Engineer: The target is a bacterial toxin, possibly just one domain of it: MFEWNEEKNKLLKKERGIGFEDIVMAIDDGGILDVLDHPDQSRYPGQKIYVVSALGYVYMVPYVRSEQAIFLKTIIPSRKAKKQYLGDSNV

The starting nanobody is: EVQLVESGGGLVQPGGSLRLSCAASGRTFSTNRTAWYRQAPGKGRELVAGIFRSGETFYADSVKGRFTISRDNAKNTLYLQMNSLRPEDTAVYYCAADVEYSASFGEYILKNARYWGQGTLVTVSS

In silico complex, binder last:
Amino acid sequence: MFEWNEEKNKLLKKERGIGFEDIVMAIDDGGILDVLDHPDQSRYPGQKIYVVSALGYVYMVPYVRSEQAIFLKTIIPSRKAKKQYLGDSNV
Amino acid sequence: EVQLVESGGGLVQPGGSLRLSCAASGRTFSTNRTAWYRQAPGKGRELVAGIFRSGETFYADSVKGRFTISRDNAKNTLYLQMNSLRPEDTAVYYCAADVEYSASFGEYILKNARYWGQGTLVTVSS
């Protein structure tokens, strides 16, 4: 199952207008564009990142997997990933 | 328009190996997600293996350790190496491109694909 820190979720909704529920819905609806290793493997060994298309944009969603759950860490909007995976939008 | 053409199917004894190929013919399209799936007579469609743009691969539990998905981007070709074949692997094998996956706790499900091949038959029988 997907899990997250609910205090972080509330902050993300307030500051960015998107929560982990939106990410889970996008993942279930076929919105996974890629899966990457976390770039800082020394600090976050084994951590991966979902590249997710949701709500007309692209997000990087770092996660860790346990035996019981996939824990979503945060939601990072990415203009570079949107351009790379969904094509360029001028401006 | 992209056409996908599978090849390499055939009759093989249990324990044998086959290598399937899927070549895109005509104009190449930009796709970041490709997969193999199969369908046995009277059964539903089953995702076999997939590969993301990054090169990250995943497999159905039923084939993990026996099958290997790979691609050659220069040749615009997707491969499936099938080892230790068993009678239950008998199916028509299809490649798919511009694939949409959903994820559920370490398992990927094929939601949709824009391009599908016509299939190649693999029969595993004594």

Analyst: Every structure and effect described here comes from prediction, not measurement.

Engineer: Numbering each chain sequentially, the first design changes the binder's arginine 53 to isoleucine, phenylalanine 105 to tyrosine and glycine 106 to asparagine. What happens?

Analyst: Arg53, in CDR2, lies against target Gln84 and Tyr85, hydrogen bonding to the Gln84 backbone. In CDR3, Phe105 grazes target Met1 and Arg65, and Gly106 grazes Arg65 and Ile70. The predicted effect is strongly negative. No reliable pose emerges to explain it, and the starting nanobody remains the parent.

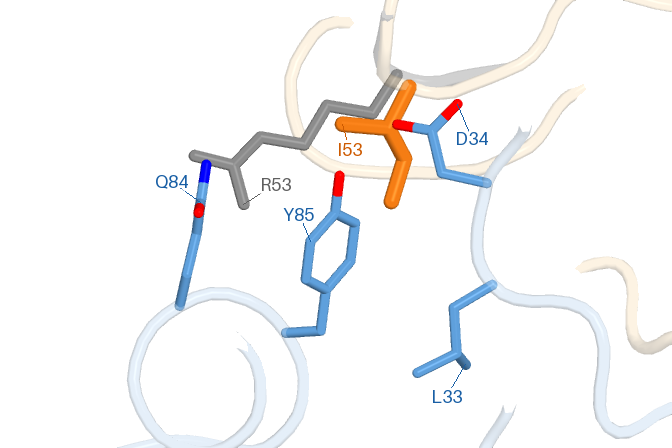
Arginine 53 to isoleucine, overlaid on the parent's pose, with the old side chain gray, the new orange, and target Gln84 and Tyr85 blue. Dashes in these pictures mark polar contacts in a single prediction; the text counts only contacts that most of the models share.

Engineer: What about arginine 33 to isoleucine with arginine 53 to proline?

Analyst: Arg33, in CDR1, rests on target Leu33, while Arg53 holds Gln84 and Tyr85. This design scores below the parent. Pro53 meets target Asp34 and Tyr85, but Ile33 only skims Ile32 and Leu33, and binder Phe52 loses Leu33. The looser grip there may be the cost.

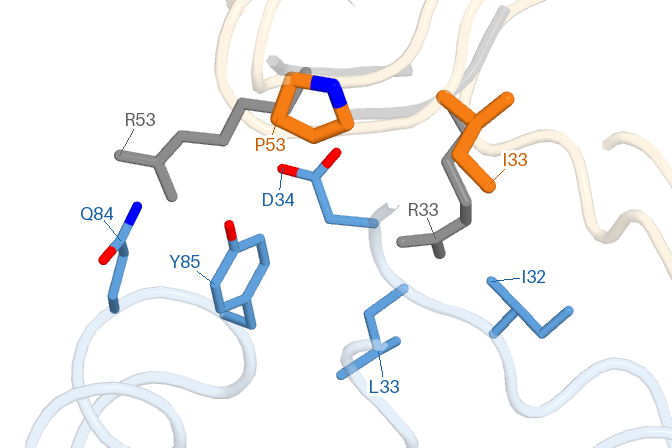
Arginine 53 to proline and arginine 33 to isoleucine, near target Leu33, Asp34 and Tyr85.

Engineer: And tyrosine 101 to histidine, glycine 106 to arginine and tyrosine 108 to arginine?

Analyst: These CDR3 residues touch the target lightly: Tyr101 at Ile27 and Gly30 through Ile32, Gly106 at Arg65 and Ile70, and Tyr108 at Ile32, Val35 and Tyr50. Binding is far less likely, by the model. The placement is uncertain, but arginines may suit neither the hydrophobic patch nor target Arg65.

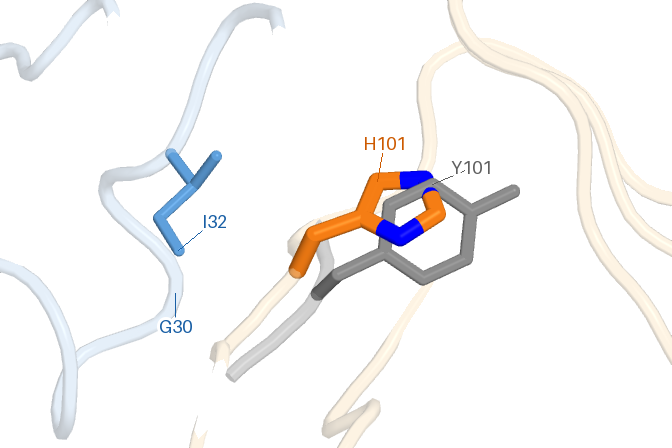
Tyrosine 101 to histidine, beside target Gly30 and Ile32.

Engineer: How do serine 104 to arginine, tyrosine 108 to phenylalanine and lysine 111 to glutamate fare?

Analyst: Ser104 has no steady partner, Tyr108 brushes target Ile32, Val35 and Tyr50, and Lys111 leans on Asp29. The modelled interaction gets weaker. Arg104 gains a salt bridge to target Asp28 and Phe108 settles on Ile32, but Glu111 hardly reaches Asp28. Repulsion from those aspartates may outweigh the gains.

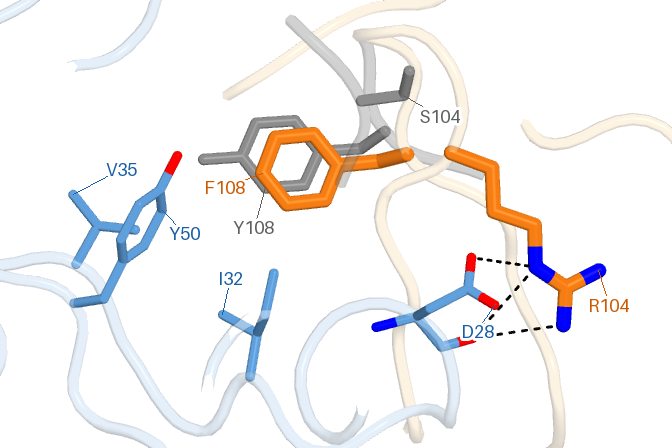
Tyrosine 108 to phenylalanine and serine 104 to arginine, with target Asp28 and Ile32.

Engineer: What of arginine 53 to serine, glutamate 56 to glutamine and tyrosine 108 to arginine?

Analyst: Glu56, in CDR2, touches target Val35 and pairs with Lys48. Arg53 holds target Gln84 and Tyr85, and Tyr108 skims the Ile32 patch. The design scores far below the parent, with no dependable pose. Removing a salt bridge and putting charge against hydrophobic residues could both contribute.

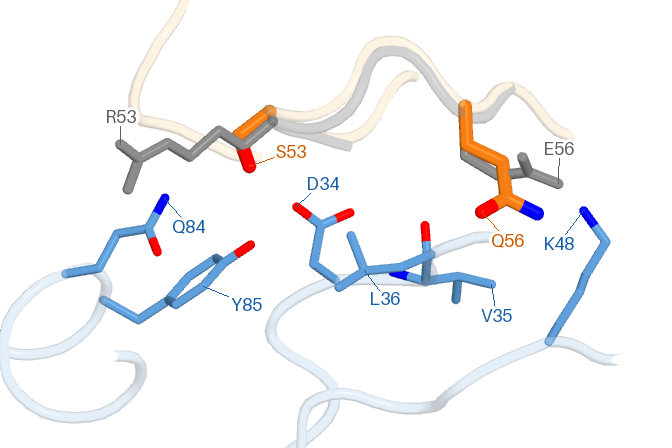
Glutamate 56 to glutamine and arginine 53 to serine, overlaid on the parent's pose near target Lys48 and Tyr85.

Engineer: Suppose the replacements are arginine 33 to tyrosine and serine 102 to phenylalanine.

Analyst: Arg33 contacts target Leu33, and Ser102, in CDR3, sits against Asp28. The predicted effect is large and negative. The complex is uncertain, though a ring may not fit where the small serine meets the target helix.

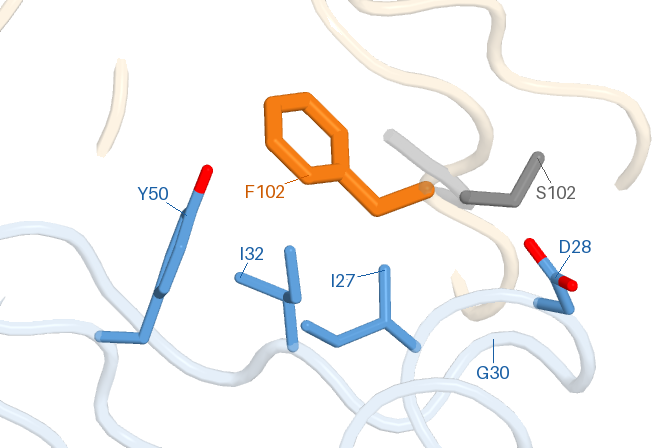
Serine 102 to phenylalanine, near target Ile27, Asp28 and Ile32.

Engineer: And phenylalanine 52 to leucine, tyrosine 101 to histidine and serine 102 to leucine?

Analyst: Phe52, in CDR2, covers target Ile32 through Val35, Tyr101 grazes the Gly30 loop, and Ser102 meets Asp28. By the model, this design is much less likely to bind. Its contacts cannot be trusted, but leucine may cover that stretch less well than Phe52.

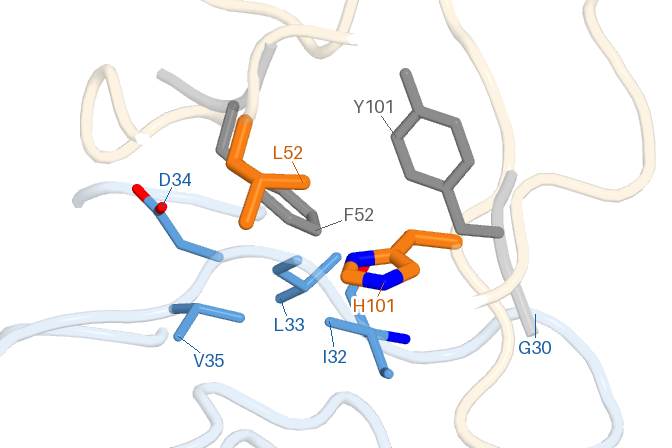
Phenylalanine 52 to leucine and tyrosine 101 to histidine, overlaid on the parent's pose along target Ile32 through Val35.

Engineer: What about threonine 34 to asparagine, serine 104 to arginine and glycine 106 to asparagine?

Analyst: Thr34, in CDR1, and Ser104 lack steady contacts, while Gly106 brushes target Arg65 and Ile70. The modelled interaction gets stronger, and this becomes the parent. Arg104 forms a salt bridge with target Asp28, Asn106 hydrogen bonds to Arg65, and Asn34 stays unengaged. Binder Arg33 also gains a hydrogen bond to the target's Leu33 backbone. These polar links plausibly help together.

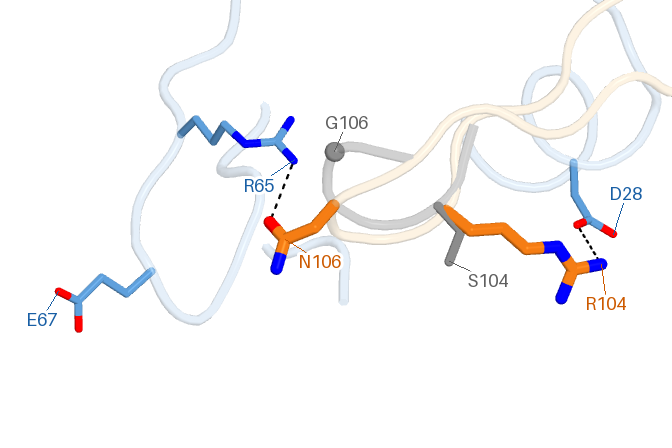
Glycine 106 to asparagine and serine 104 to arginine, with target Asp28 and Arg65.

Engineer: On that parent, what do tyrosine 101 to histidine and serine 102 to isoleucine do?

Analyst: Tyr101 skims the target's Gly30 loop and Ser102 rests on Asp28. The result scores far below the parent and cannot be placed reliably. Crowding at 102 is again possible, but is inseparable from the histidine's effect.

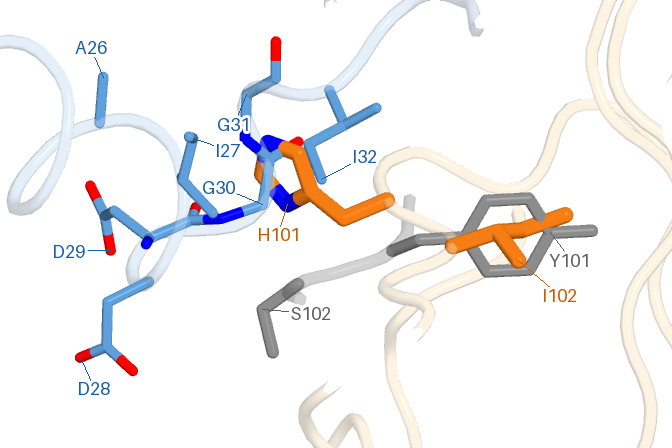
Tyrosine 101 to histidine and serine 102 to isoleucine, overlaid on the parent's pose near target Asp28 and Gly30.

Engineer: And glutamate 56 to phenylalanine, phenylalanine 105 to isoleucine and lysine 111 to asparagine?

Analyst: Glu56 pairs with target Lys48, Phe105 now lies on Gln68, and Lys111 touches Asp29 and bonds to the Asp28 backbone. The predicted effect is negative. Ile105 gains target Met1, Ala69 and Ile70, but Phe56 meets Val35 and Lys48 without a salt bridge, and Asn111 only grazes Asp28 through Gly30. Added packing apparently fails to repay the lost polar links.

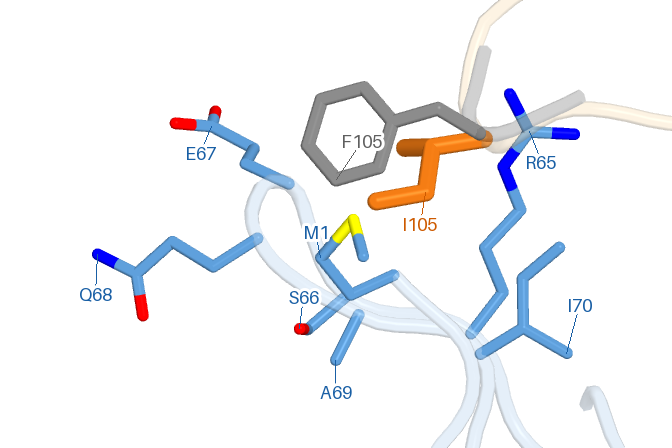
Phenylalanine 105 to isoleucine, among target Met1, Arg65, Gln68 and Ile70.

Engineer: How about arginine 33 to serine, arginine 53 to glycine and serine 102 to tyrosine?

Analyst: The arginines bond to the target backbone at Leu33 and Gln84, and Ser102 touches Asp28. The modelled interaction gets much weaker, leaving no credible pose. Lost hydrogen bonds or bulk at 102 could be responsible.

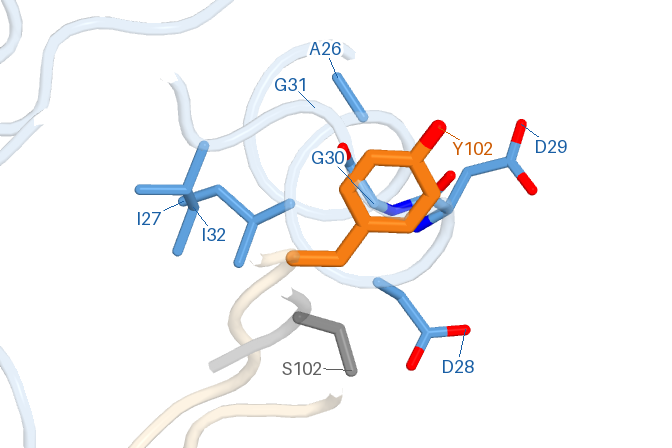
Serine 102 to tyrosine, overlaid on the parent's pose beside target Ile27 and Asp28.

Engineer: What follows from phenylalanine 29 to leucine, arginine 53 to proline and leucine 110 to proline?

Analyst: Phe29, in CDR1, and Leu110, in CDR3, have no steady partners; Arg53 holds target Gln84 and Tyr85. This design scores above the parent and replaces it. Pro53 fits against target Asp34 and Tyr85, while Leu29 and Pro110 remain unengaged. Binder Arg33 adds a bond to the target's Ile32 backbone, and Tyr108 settles on Val35. The prolines may steady the loops. Pro53 also appeared in a weaker design, so its value may depend on keeping Arg33.

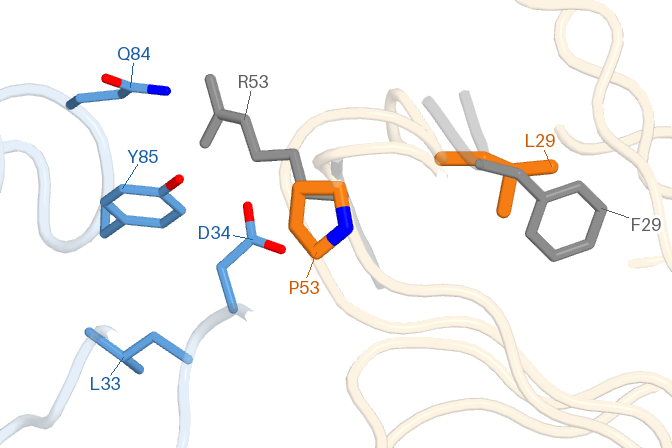
Arginine 53 to proline and phenylalanine 29 to leucine, with target Asp34 and Tyr85.

Engineer: And proline 53 to arginine with asparagine 106 to glycine?

Analyst: Pro53 rests on target Asp34 and Tyr85, and Asn106 now just brushes Arg65. The model makes binding far less likely. Arg53 regains its bond to target Gln84 but gives up Asp34, Gly106 grazes Arg65 and Ile70, and binder Arg33 loses its Ile32 bond. Such modest changes hardly explain the drop; greater loop flexibility might.

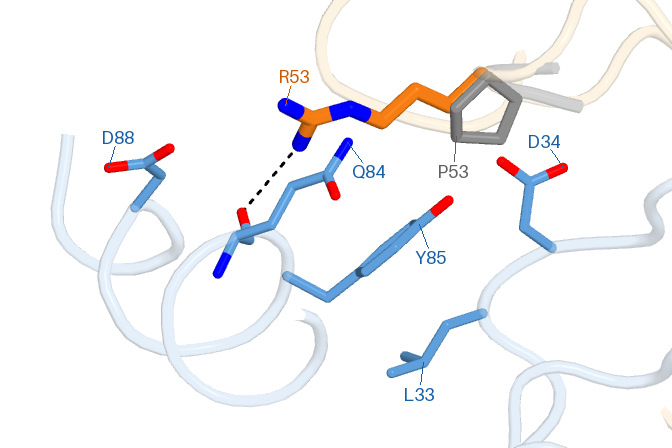
Proline 53 to arginine, near target Asp34, Gln84 and Tyr85.

Engineer: What about glutamate 100 to lysine and phenylalanine 105 to glycine?

Analyst: Glu100, in CDR3, skims target Gly30. Phe105 lies on target Gln68, its backbone bonding to Arg65. The predicted effect is positive, so both replacements carry forward. Lys100 presses against target Gly30 and Asn106 against Arg65, while Gly105 grazes Met1 and Ile70, and binder Arg33 loses its Ile32 bond. Lysine may suit the nearby target Asp28 and Asp29, though neither replacement is isolated.

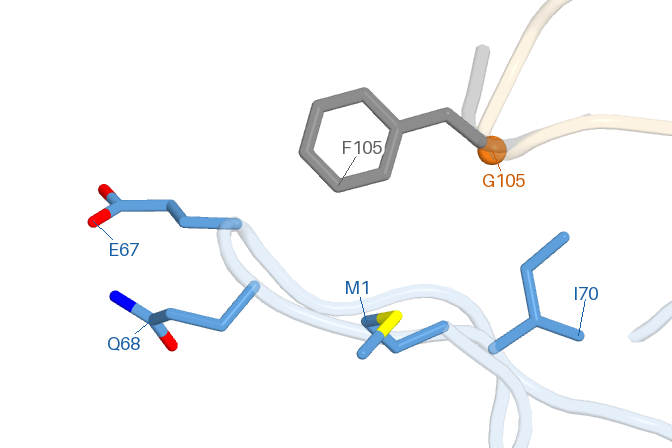
Phenylalanine 105 to glycine, near target Met1, Gln68 and Ile70.

Engineer: And arginine 33 to tyrosine, tyrosine 101 to glutamine and asparagine 106 to valine?

Analyst: Arg33 bonds to target Leu33, Tyr101 brushes the Gly30 loop, and Asn106 contacts Arg65. This scores far below the parent. Gln101 makes backbone hydrogen bonds with target Gly30 through Ile32, and Val106 keeps Arg65, but Tyr33 finds no steady partner. Losing the arginine's hold is a plausible cause.

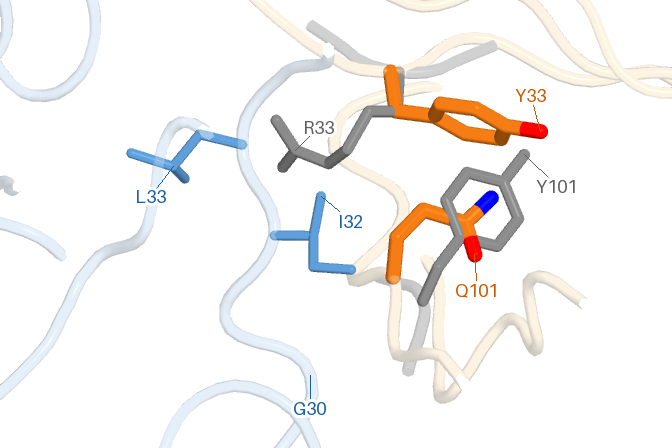
Tyrosine 101 to glutamine and arginine 33 to tyrosine, beside target Gly30, Ile32 and Leu33.

Engineer: How do proline 53 to glutamine, glycine 105 to phenylalanine and tyrosine 108 to tryptophan fare?

Analyst: Pro53 meets target Asp34 and Tyr85, Gly105 skims Met1 and Ile70, and Tyr108 covers Ile32 and Val35. The modelled interaction weakens sharply. The binder shifts: Gln53 keeps only target Tyr85, Phe105 and Trp108 lack steady contacts, and binder Phe52 and Ser102 lose Ile32 and Asp28, respectively. Larger side chains may disturb the fit despite new contacts elsewhere.

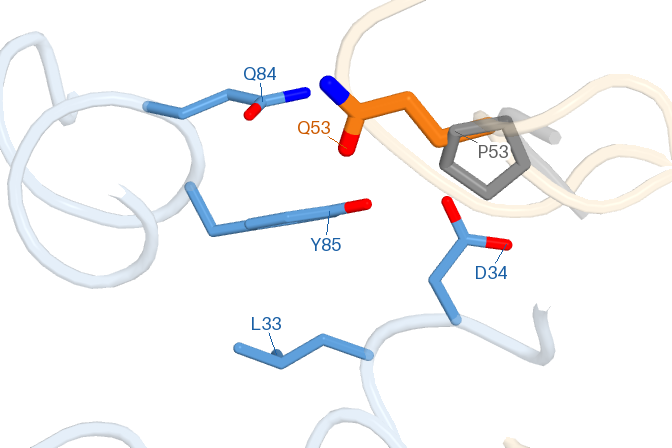
Proline 53 to glutamine, near target Asp34 and Tyr85.

Engineer: Which design is best overall?

Analyst: The last parent, which scores far above the start and has a confidently predicted interface. It carries Leu29, Asn34, Pro53, Lys100, Arg104, Gly105, Asn106 and Pro110: EVQLVESGGGLVQPGGSLRLSCAASGRTLSTNRNAWYRQAPGKGRELVAGIFPSGETFYADSVKGRFTISRDNAKNTLYLQMNSLRPEDTAVYYCAADVKYSARGNEYIPKNARYWGQGTLVTVSS

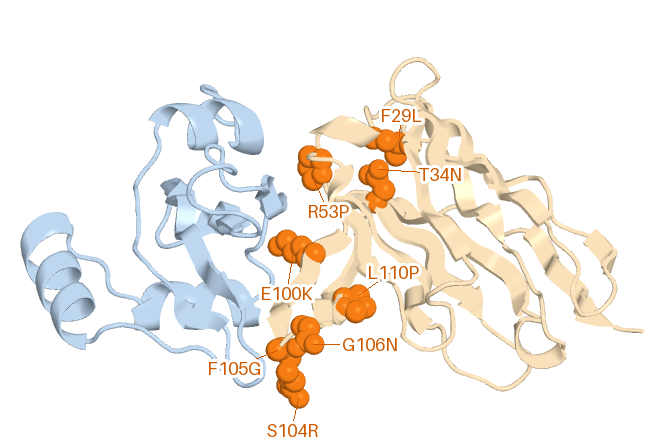
The whole final complex, target pale blue and binder pale orange, with side chains that differ from the start as orange spheres.

Engineer: What does this target want from a binder?

Analyst: The predictions favor a grip on target Ile32 through Val35, with aromatic packing from binder Phe52 and Tyr108 and hydrogen bonds from Arg33 and Ser54. Around that core, they favor compact Pro53 against target Asp34 and Tyr85, acidic Glu56 opposite Lys48, and Asn106 beside Arg65. Near target Asp28 through Gly30, they favor a small serine at binder position 102 and positive side chains at 100, 104 and 111.

They disfavor designs that remove binder Arg33 or Tyr101, enlarge 102, put arginine or tryptophan at 108, or make 111 acidic. Because the replacements come in groups, each single-position preference remains an inference.